The site on the sulfur carrier protein ThiS from Actinomycetota posed a mixed chemical problem: an antibody Fv had to cover strands rich in aliphatic side chains while meeting the polar groups of the neighbouring loops.

Target sequence: MRVTINGSPREVPDGTTVAQAVRILTTATTGVAVALNDEVVTRGSWDTTALGDSDRVEVLTAVQGG

Starting Fv: VH: QVQLVQSGAEVKKPGESLKISCKGSGYNFDMIDIGWVRQKPGKGLEWVGIIFLAFSKTRYSPSFQGLVTFSADKSSSTAYLQWSSLQASDTAIYYCARESPDTNNWGMDVWGQGTTVTVSS VL: QSVLTQPPSASGTPGQRVTISCSGGSSNIGSYSVNWYQQLPATAPKLLIYNNNKRPSGVSDRFSGSKSGTSASLAISGLQSVDEADYFCAALGDRGKTVLFGGGTKLTVL

Modelled complex:
Amino acid sequence: MRVTINGSPREVPDGTTVAQAVRILTTATTGVAVALNDEVVTRGSWDTTALGDSDRVEVLTAVQGG
Amino acid sequence: QVQLVQSGAEVKKPGESLKISCKGSGYNFDMIDIGWVRQKPGKGLEWVGIIFLAFSKTRYSPSFQGLVTFSADKSSSTAYLQWSSLQASDTAIYYCARESPDTNNWGMDVWGQGTTVTVSS
Amino acid sequence: QSVLTQPPSASGTPGQRVTISCSGGSSNIGSYSVNWYQQLPATAPKLLIYNNNKRPSGVSDRFSGSKSGTSASLAISGLQSVDEADYFCAALGDRGKTVLFGGGTKLTVL
Repeated sequence: MRVTINGSPREVPDGTTVAQAVRILTTATTGVAVALNDEVVTRGSWDTTALGDSDRVEVLTAVQGG
Repeated sequence: QVQLVQSGAEVKKPGESLKISCKGSGYNFDMIDIGWVRQKPGKGLEWVGIIFLAFSKTRYSPSFQGLVTFSADKSSSTAYLQWSSLQASDTAIYYCARESPDTNNWGMDVWGQGTTVTVSS
Repeated sequence: QSVLTQPPSASGTPGQRVTISCSGGSSNIGSYSVNWYQQLPATAPKLLIYNNNKRPSGVSDRFSGSKSGTSASLAISGLQSVDEADYFCAALGDRGKTVLFGGGTKLTVL
């Protein structure tokens, strides 16, 4: 399926989660925040939130955002 | 050390406004979310909501939607909880707590000492 | 009543093992990890267990957590008088958007 991560189009496997999308961009263990279609995804739900076709993911890190 | 320090106790009348504060220190305040939790006298914990500092967004528990407002001032590392019109049923202790910054877990890992709000006529 | 159900009280004697249950449903405990908070008298809550069974630094290994299906359990071994507190379970609800707390369990050490 096709998604957008930080404004860049990407092809990802069906069933890709927010947690997996974060690891496409960063190996950081702290200071990471995620929004899916402009709605913040809480840390505890990253592993259970699947991406859908044409979803927009925004990943912020302390290195990039701070 | 990581610390959240809340403003002092408040005694108010119904209909008055109030803004209480929660100041963070010892960590990167600008990227770490702050949750608010209410505890009425003799009762359990109730989640009021969360302010997402990284995205400058808020989410309220349905029970509190429209009743409170969260804000923050990143330059002073301070989060705020406010009411435009207090009711007697708002009498409680209000805690702020930060969400764990660790990407592999969740939970409110550091809590403020609480602000006691008493609303009576 | 709370969505996450805990017994309102529990008790034990020093040295005993005590468990505190937390019962929920498929949309909260069944889908998301469980945290436990300890609230000593007249103090703020403290994170005691996170991610079902992990202890923060500084929390005694006498405290352990477990989760099975839609239920979770906090166990306290070698019970001590300083363990007298309220204990709250917590889990995400509403598809991970909200935090749910159990009603709390007051633990008395006899």

All structures and outcomes were computed, so statements about binding describe the quality of a modelled interface, untested by experiment. Residues are numbered sequentially along each chain. Each mutant was compared with the best design up to that point, the parent sequence.

## Mutant 1

Heavy-chain Met31Phe and Asp102Gln replaced a methionine lying against target Leu60, Thr61 and Ala62 and an aspartate whose backbone hydrogen-bonded to target Arg43. Predicted affinity was higher, and both substitutions were kept. The phenylalanine additionally reached target Gly31, Val32 and Ala33, while the glutamine preserved the bond. Broader nonpolar coverage may have helped, although neither substitution was tested alone.

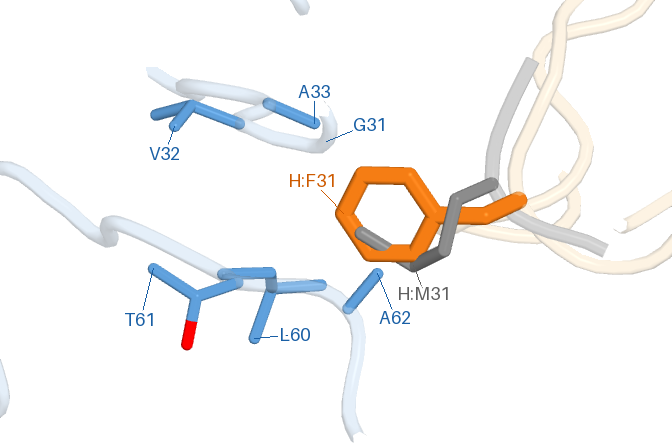
Heavy-chain Met31Phe (old side chain gray, new orange) with target Gly31 to Ala33 and Leu60 to Ala62 (blue). In every panel, a dashed line is a polar contact in that particular model; a bond that most other predictions lack is treated as absent in the text.

## Mutant 2

Heavy-chain Gln102Asn shortened the residue bonded to target Arg43, and light-chain Tyr32Ser removed a ring resting on target Ser45. The mutant was predicted to bind worse. The asparagine lost the backbone bond and the serine made no lasting contact; either loss could have been responsible.

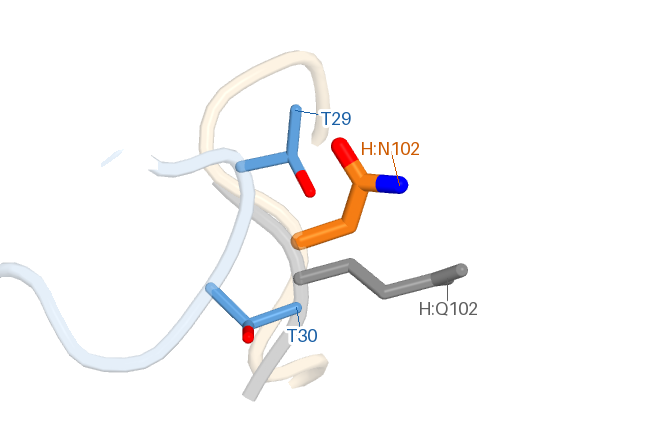
Heavy-chain Gln102Asn beside target Thr29 and Thr30.

## Mutant 3

Heavy-chain Thr103Asn altered a residue that hydrogen-bonded to the target Thr29 backbone and contacted Val32 and Trp46; light-chain Ser31Arg altered one that grazed target Thr48. The predicted effect was positive, and this became the parent sequence. The asparagine added a bond to the target Ala28 backbone, the arginine settled against Thr48, and heavy-chain Asn104 engaged target Trp46 and Asp47. Fuller pairing with these loops plausibly contributed.

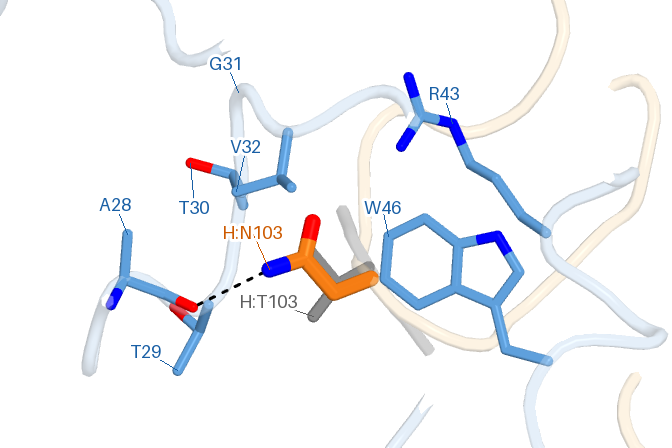
Heavy-chain Thr103Asn with target Ala28 to Val32, Arg43 and Trp46.

## Mutant 4

Heavy-chain Ser100Tyr and Gln102Leu replaced residues that, in this parent sequence, only brushed target Arg43 and, for the glutamine, Thr29 and Thr30. Predicted affinity was much lower. The tyrosine met target Thr30, but the leucine disengaged and heavy-chain Asn103 lost its bonds to target Ala28 and Thr29, suggesting a displaced CDR-H3 loop.

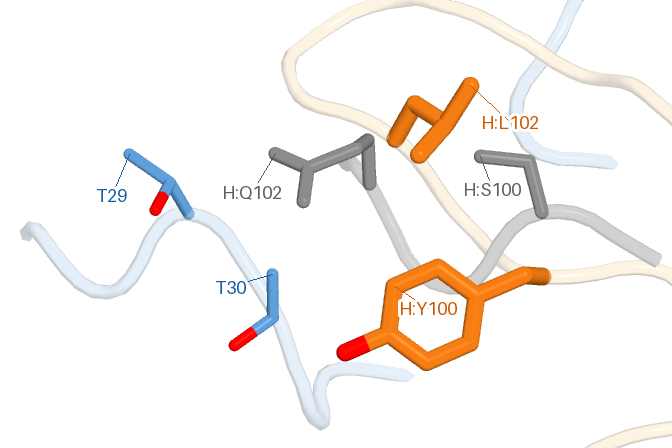
Heavy-chain Ser100Tyr and Gln102Leu near target Thr29 and Thr30.

## Mutant 5

Heavy-chain Phe52Leu and Phe55Tyr changed rings touching target Val40, the latter also covering Ala33 to Ala35, Glu58 and Leu60. The pair was predicted to bind far more weakly. The leucine still touched Val40, and the tyrosine hydrogen-bonded to the backbone of the target strands. Those bonds may not have repaid the cost of burying a hydroxyl, though the leucine could also have been responsible.

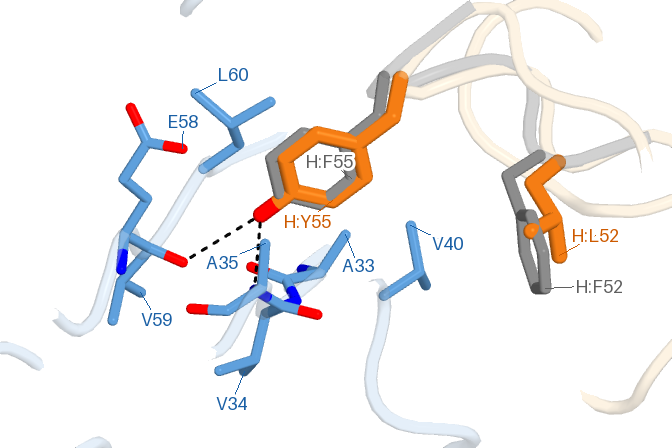
Heavy-chain Phe52Leu and Phe55Tyr with target Ala33 to Ala35, Val40 and Glu58 to Leu60.

## Mutant 6

Heavy-chain Pro101Asp and Asn105Arg replaced a proline skimming target Thr29 to Gly31 and Arg43, and an asparagine skimming Arg43 and Gly44. The mutant was predicted to bind better and was carried forward. The aspartate lay against target Thr30, the arginine scarcely reached Arg43, and heavy-chain Asn103 and Asn104 lost some interactions. The contacts did not readily explain the gain.

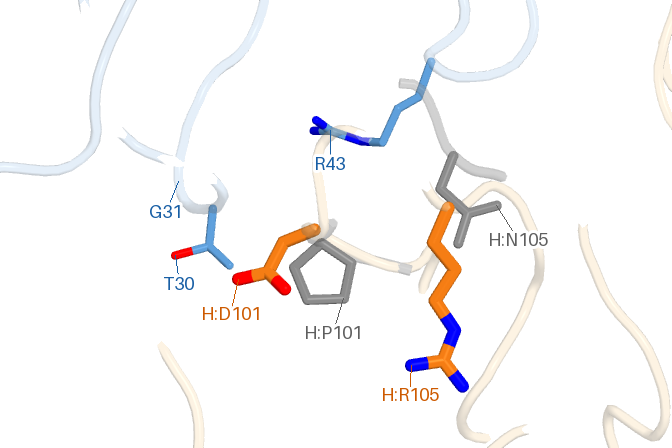
Heavy-chain Pro101Asp and Asn105Arg with target Thr30, Gly31 and Arg43.

## Mutant 7

Heavy-chain Ala54Ile and Arg105Trp enlarged residues in marginal contact with the target, the first at Ala33 and Leu60, the second at Arg43. The predicted effect was strongly negative. The tryptophan stayed peripheral, while the isoleucine pressed on target Leu60 and heavy-chain Phe31 lost Leu60 and Ala33, possibly through crowding.

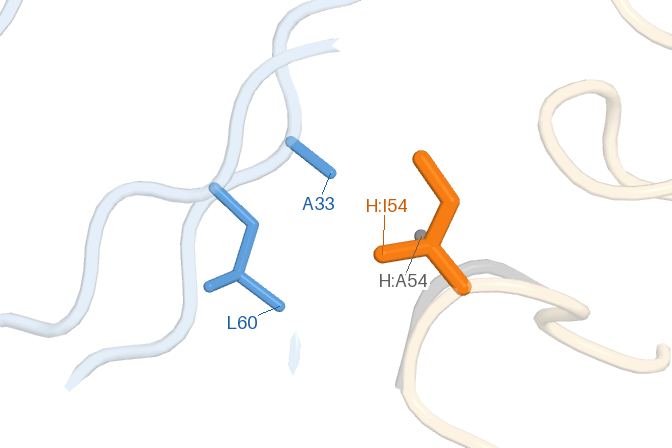
Heavy-chain Ala54Ile beside target Ala33 and Leu60.

## Mutant 8

Heavy-chain Asp101Tyr and Gln102Ile changed the residue against target Thr30 and its loosely engaged neighbour. This mutant was predicted to bind much worse. The tyrosine contacted target Thr30 and Arg43, but the isoleucine found no stable partner and heavy-chain Asn103 lost its bonds to the target backbone. As in mutant 4, a bulky ring combined with a nonpolar replacement for the glutamine may have distorted the loop.

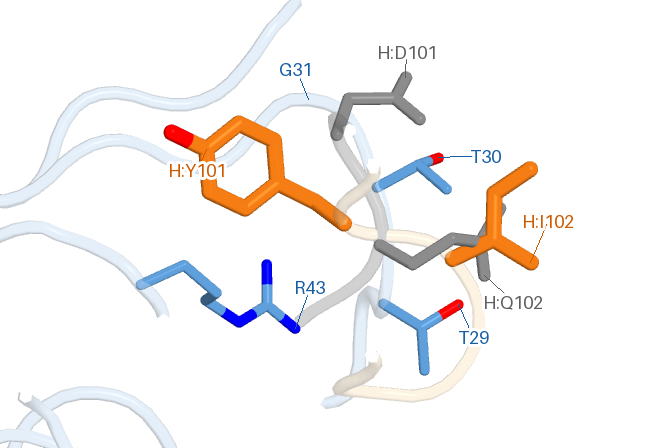
Heavy-chain Asp101Tyr and Gln102Ile with target Thr29 to Gly31 and Arg43.

## Mutant 9

Heavy-chain Asn103Gln lengthened the amide bonded to target Ala28, and light-chain Gly96Ala added a methyl where the backbone bonded to target Thr42. Predicted affinity was lower. The alanine kept its bond, whereas the glutamine lost target Ala28 and Val32, suggesting that the longer amide fitted poorly.

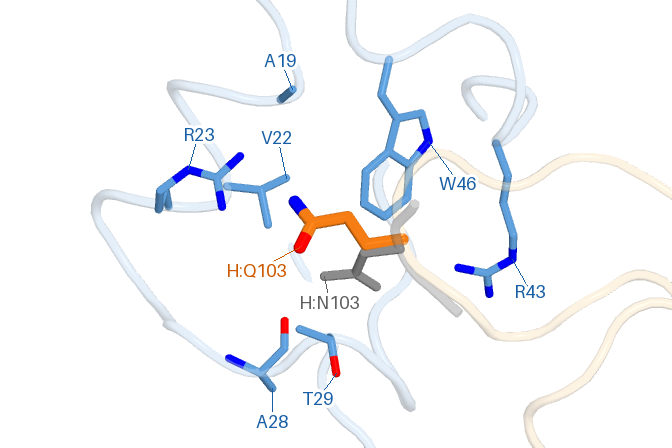
Heavy-chain Asn103Gln among target residues including Ala28, Thr29 and Trp46.

## Mutant 10

Heavy-chain Phe31Met and Asn103Thr restored starting residues in place of the ring spanning the target strands and the amide bonded to target Ala28. Predicted affinity was essentially unchanged, and the parent sequence was retained. The methionine gave up target Gly31 to Ala33, while the threonine exchanged Ala28 for bonds to Arg23 and the Thr29 backbone. These bonds, and a new salt bridge from heavy-chain Arg59 to target Glu39, may have compensated.

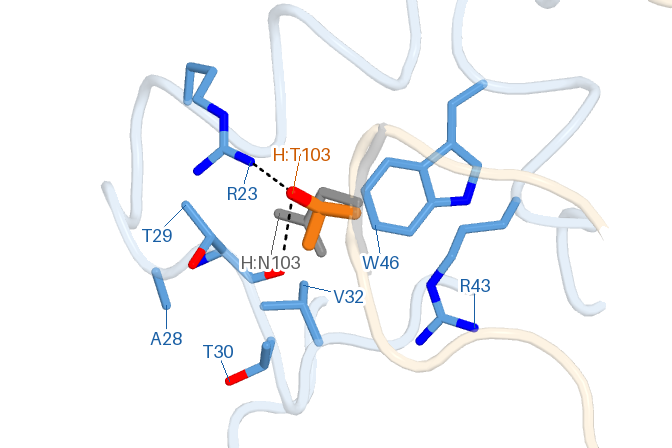
Heavy-chain Asn103Thr among target residues including Arg23, Ala28 and Thr29.

## Mutant 11

Heavy-chain Asp101Leu and Asn103Val replaced polar side chains that met target Thr30 and Ala28, respectively. The mutant was predicted to bind more weakly. The leucine made only glancing contact, and the valine kept its packing but could not hydrogen-bond to Ala28. A looser hold on this target loop was the likely cost.

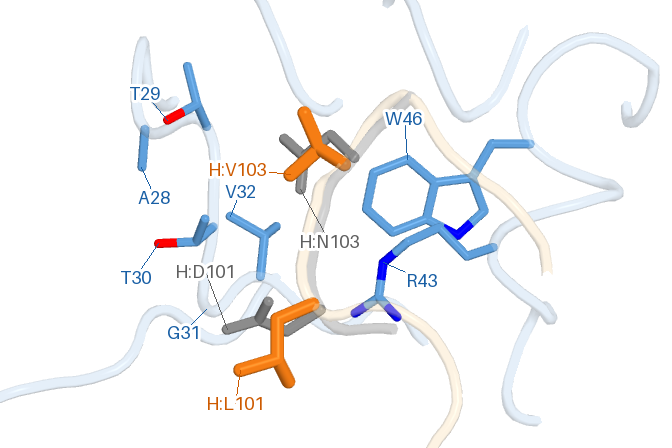
Heavy-chain Asp101Leu and Asn103Val with target Ala28 to Val32, Arg43 and Trp46.

## Mutant 12

Heavy-chain Arg59Pro and Ser100Thr changed an arginine bonded to the target Val40 backbone and a serine whose own backbone bonded to target Arg43. Predicted affinity was far lower. Both bonds disappeared, which probably mattered, and proline may also have strained the antibody backbone.

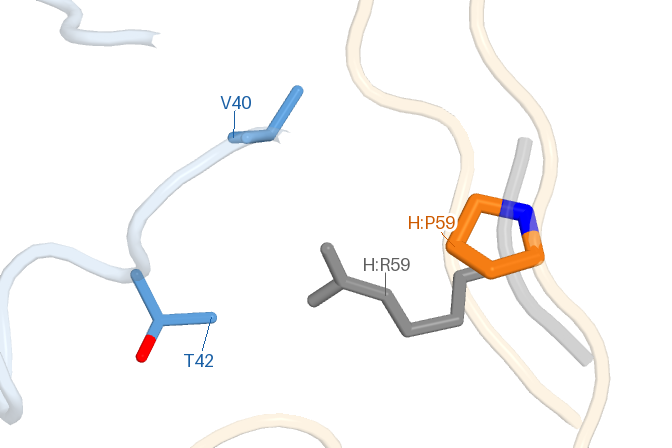
Heavy-chain Arg59Pro near target Val40 and Thr42.

## Mutant 13

Heavy-chain Phe55Leu and light-chain Tyr32Thr removed rings seated on the target strands and target Ser45, respectively. The predicted effect was large and negative. The leucine kept most strand contacts but lost Glu58, and the threonine no longer engaged ThiS. The smaller side chains presumably covered these surfaces less well.

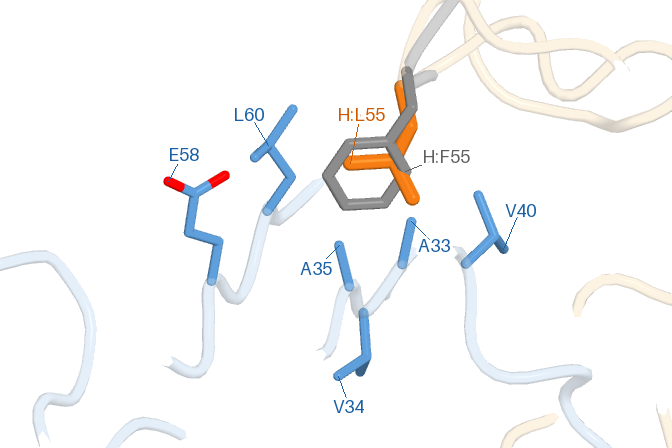
Heavy-chain Phe55Leu with target Ala33 to Ala35, Val40, Glu58 and Leu60.

## Mutant 14

Heavy-chain Phe31Leu replaced the ring across target Gly31 to Ala33 and Leu60 to Ala62, and light-chain Gly96His replaced the glycine bonded to target Thr42. The mutant was predicted to bind far worse. The leucine retained only Ala62, and the histidine traded the bond for contact with target Ser45. Both losses may have counted.

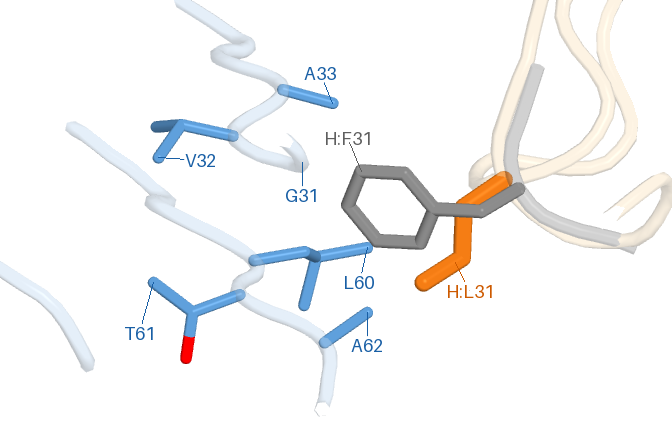
Heavy-chain Phe31Leu with target Gly31 to Ala33 and Leu60 to Ala62.

## Mutant 15

Heavy-chain Phe31Leu removed the same strand-spanning ring, now alongside heavy-chain Ser100Ala at the residue bonded to target Arg43. Predicted affinity was again much lower. The leucine held only target Ala62, and the Arg43 bond was lost. The repetition pointed to the leucine without isolating it.

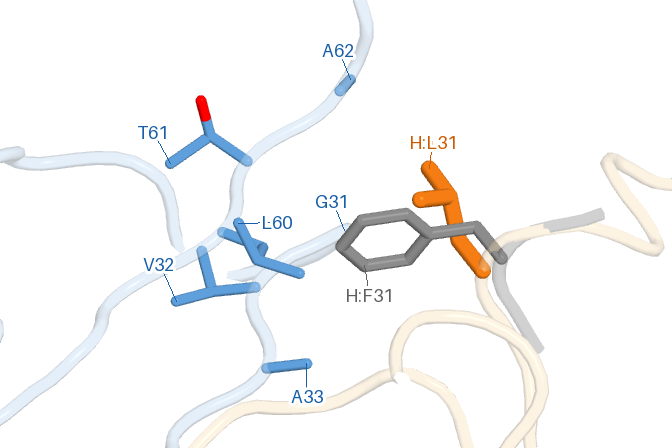
Heavy-chain Phe31Leu facing target Gly31 to Ala33 and Leu60 to Ala62.

## Mutant 16

Heavy-chain Asp101Gly and light-chain Tyr32Ile altered the residues resting on target Thr30 and Ser45. The pair was predicted to bind much more weakly. Both new residues merely grazed ThiS, although heavy-chain Asn104 gained bonds to target Asp47. Lost packing and the flexibility of glycine may have outweighed that gain.

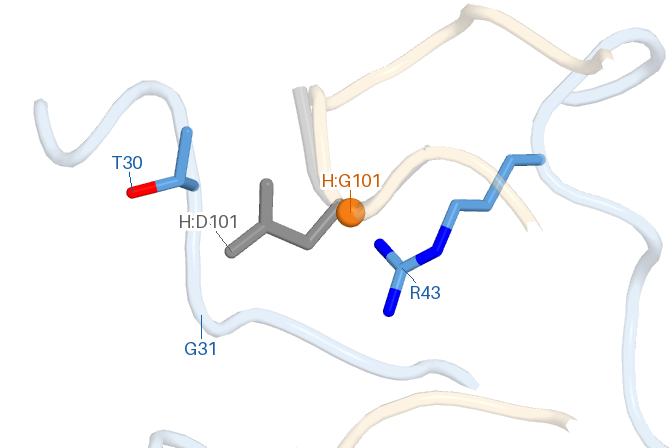
Heavy-chain Asp101Gly beside target Thr30, Gly31 and Arg43.

## Mutant 17

Heavy-chain Phe31His and Asn103Phe replaced the ring on the target strands and the amide bonded to target Ala28. The predicted effect was negative. The histidine touched only target Ala62, while the phenylalanine lost the Ala28 bond and reached target Ala19, Val22 and Arg23. The added packing apparently did not offset the losses.

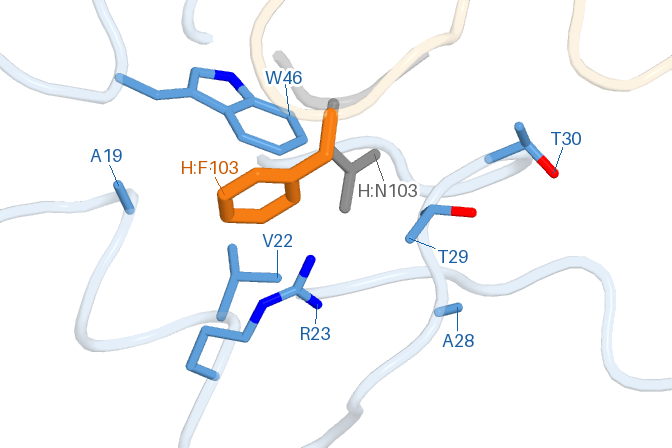
Heavy-chain Asn103Phe with target Ala19, Val22, Arg23, Ala28 to Thr30 and Trp46.

## Final design and site preferences

Mutant 6 was the best design and was predicted to bind far more tightly than the starting Fv. It carried heavy-chain Met31Phe, Pro101Asp, Asp102Gln, Thr103Asn and Asn105Arg, with light-chain Ser31Arg.

Final Fv: VH: QVQLVQSGAEVKKPGESLKISCKGSGYNFDFIDIGWVRQKPGKGLEWVGIIFLAFSKTRYSPSFQGLVTFSADKSSSTAYLQWSSLQASDTAIYYCARESDQNNRWGMDVWGQGTTVTVSS VL: QSVLTQPPSASGTPGQRVTISCSGGSSNIGRYSVNWYQQLPATAPKLLIYNNNKRPSGVSDRFSGSKSGTSASLAISGLQSVDEADYFCAALGDRGKTVLFGGGTKLTVL

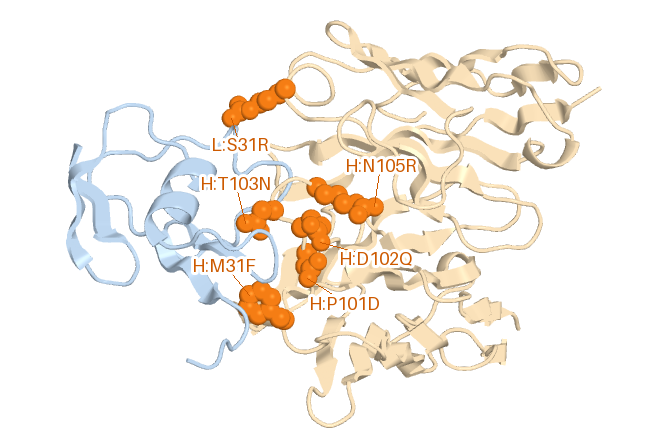
The final complex, with ThiS pale blue, the Fv pale orange and side chains differing from the start as orange spheres.

Because substitutions came in pairs, preferences at single positions remained inferences. Over the target strands, the predictions favored broad nonpolar side chains: heavy-chain Phe31 and Phe55, with Phe52 and a small Ala54 alongside. Methionine was tolerated at heavy-chain position 31 when paired with Thr103.

Against the target loops, they favored hydrogen-bonding residues: a compact asparagine or threonine at heavy-chain position 103 for the backbone around target Thr29, supported by heavy-chain Ser100, Asp101 and Gln102. Heavy-chain Lys57 and Arg59 supplied bonds to the backbone of target Asp38 and Val40. Light-chain Tyr32 provided a ring for target Ser45, light-chain Gly96 a backbone bond to target Thr42, and light-chain Lys97 a positive charge for target Glu39.

The predictions disfavored mutants that swapped the interface rings for smaller or more polar side chains, crowded heavy-chain position 54, put proline at heavy-chain position 59, enlarged light-chain Gly96, or placed bulky hydrophobic residues at heavy-chain positions 100 to 103.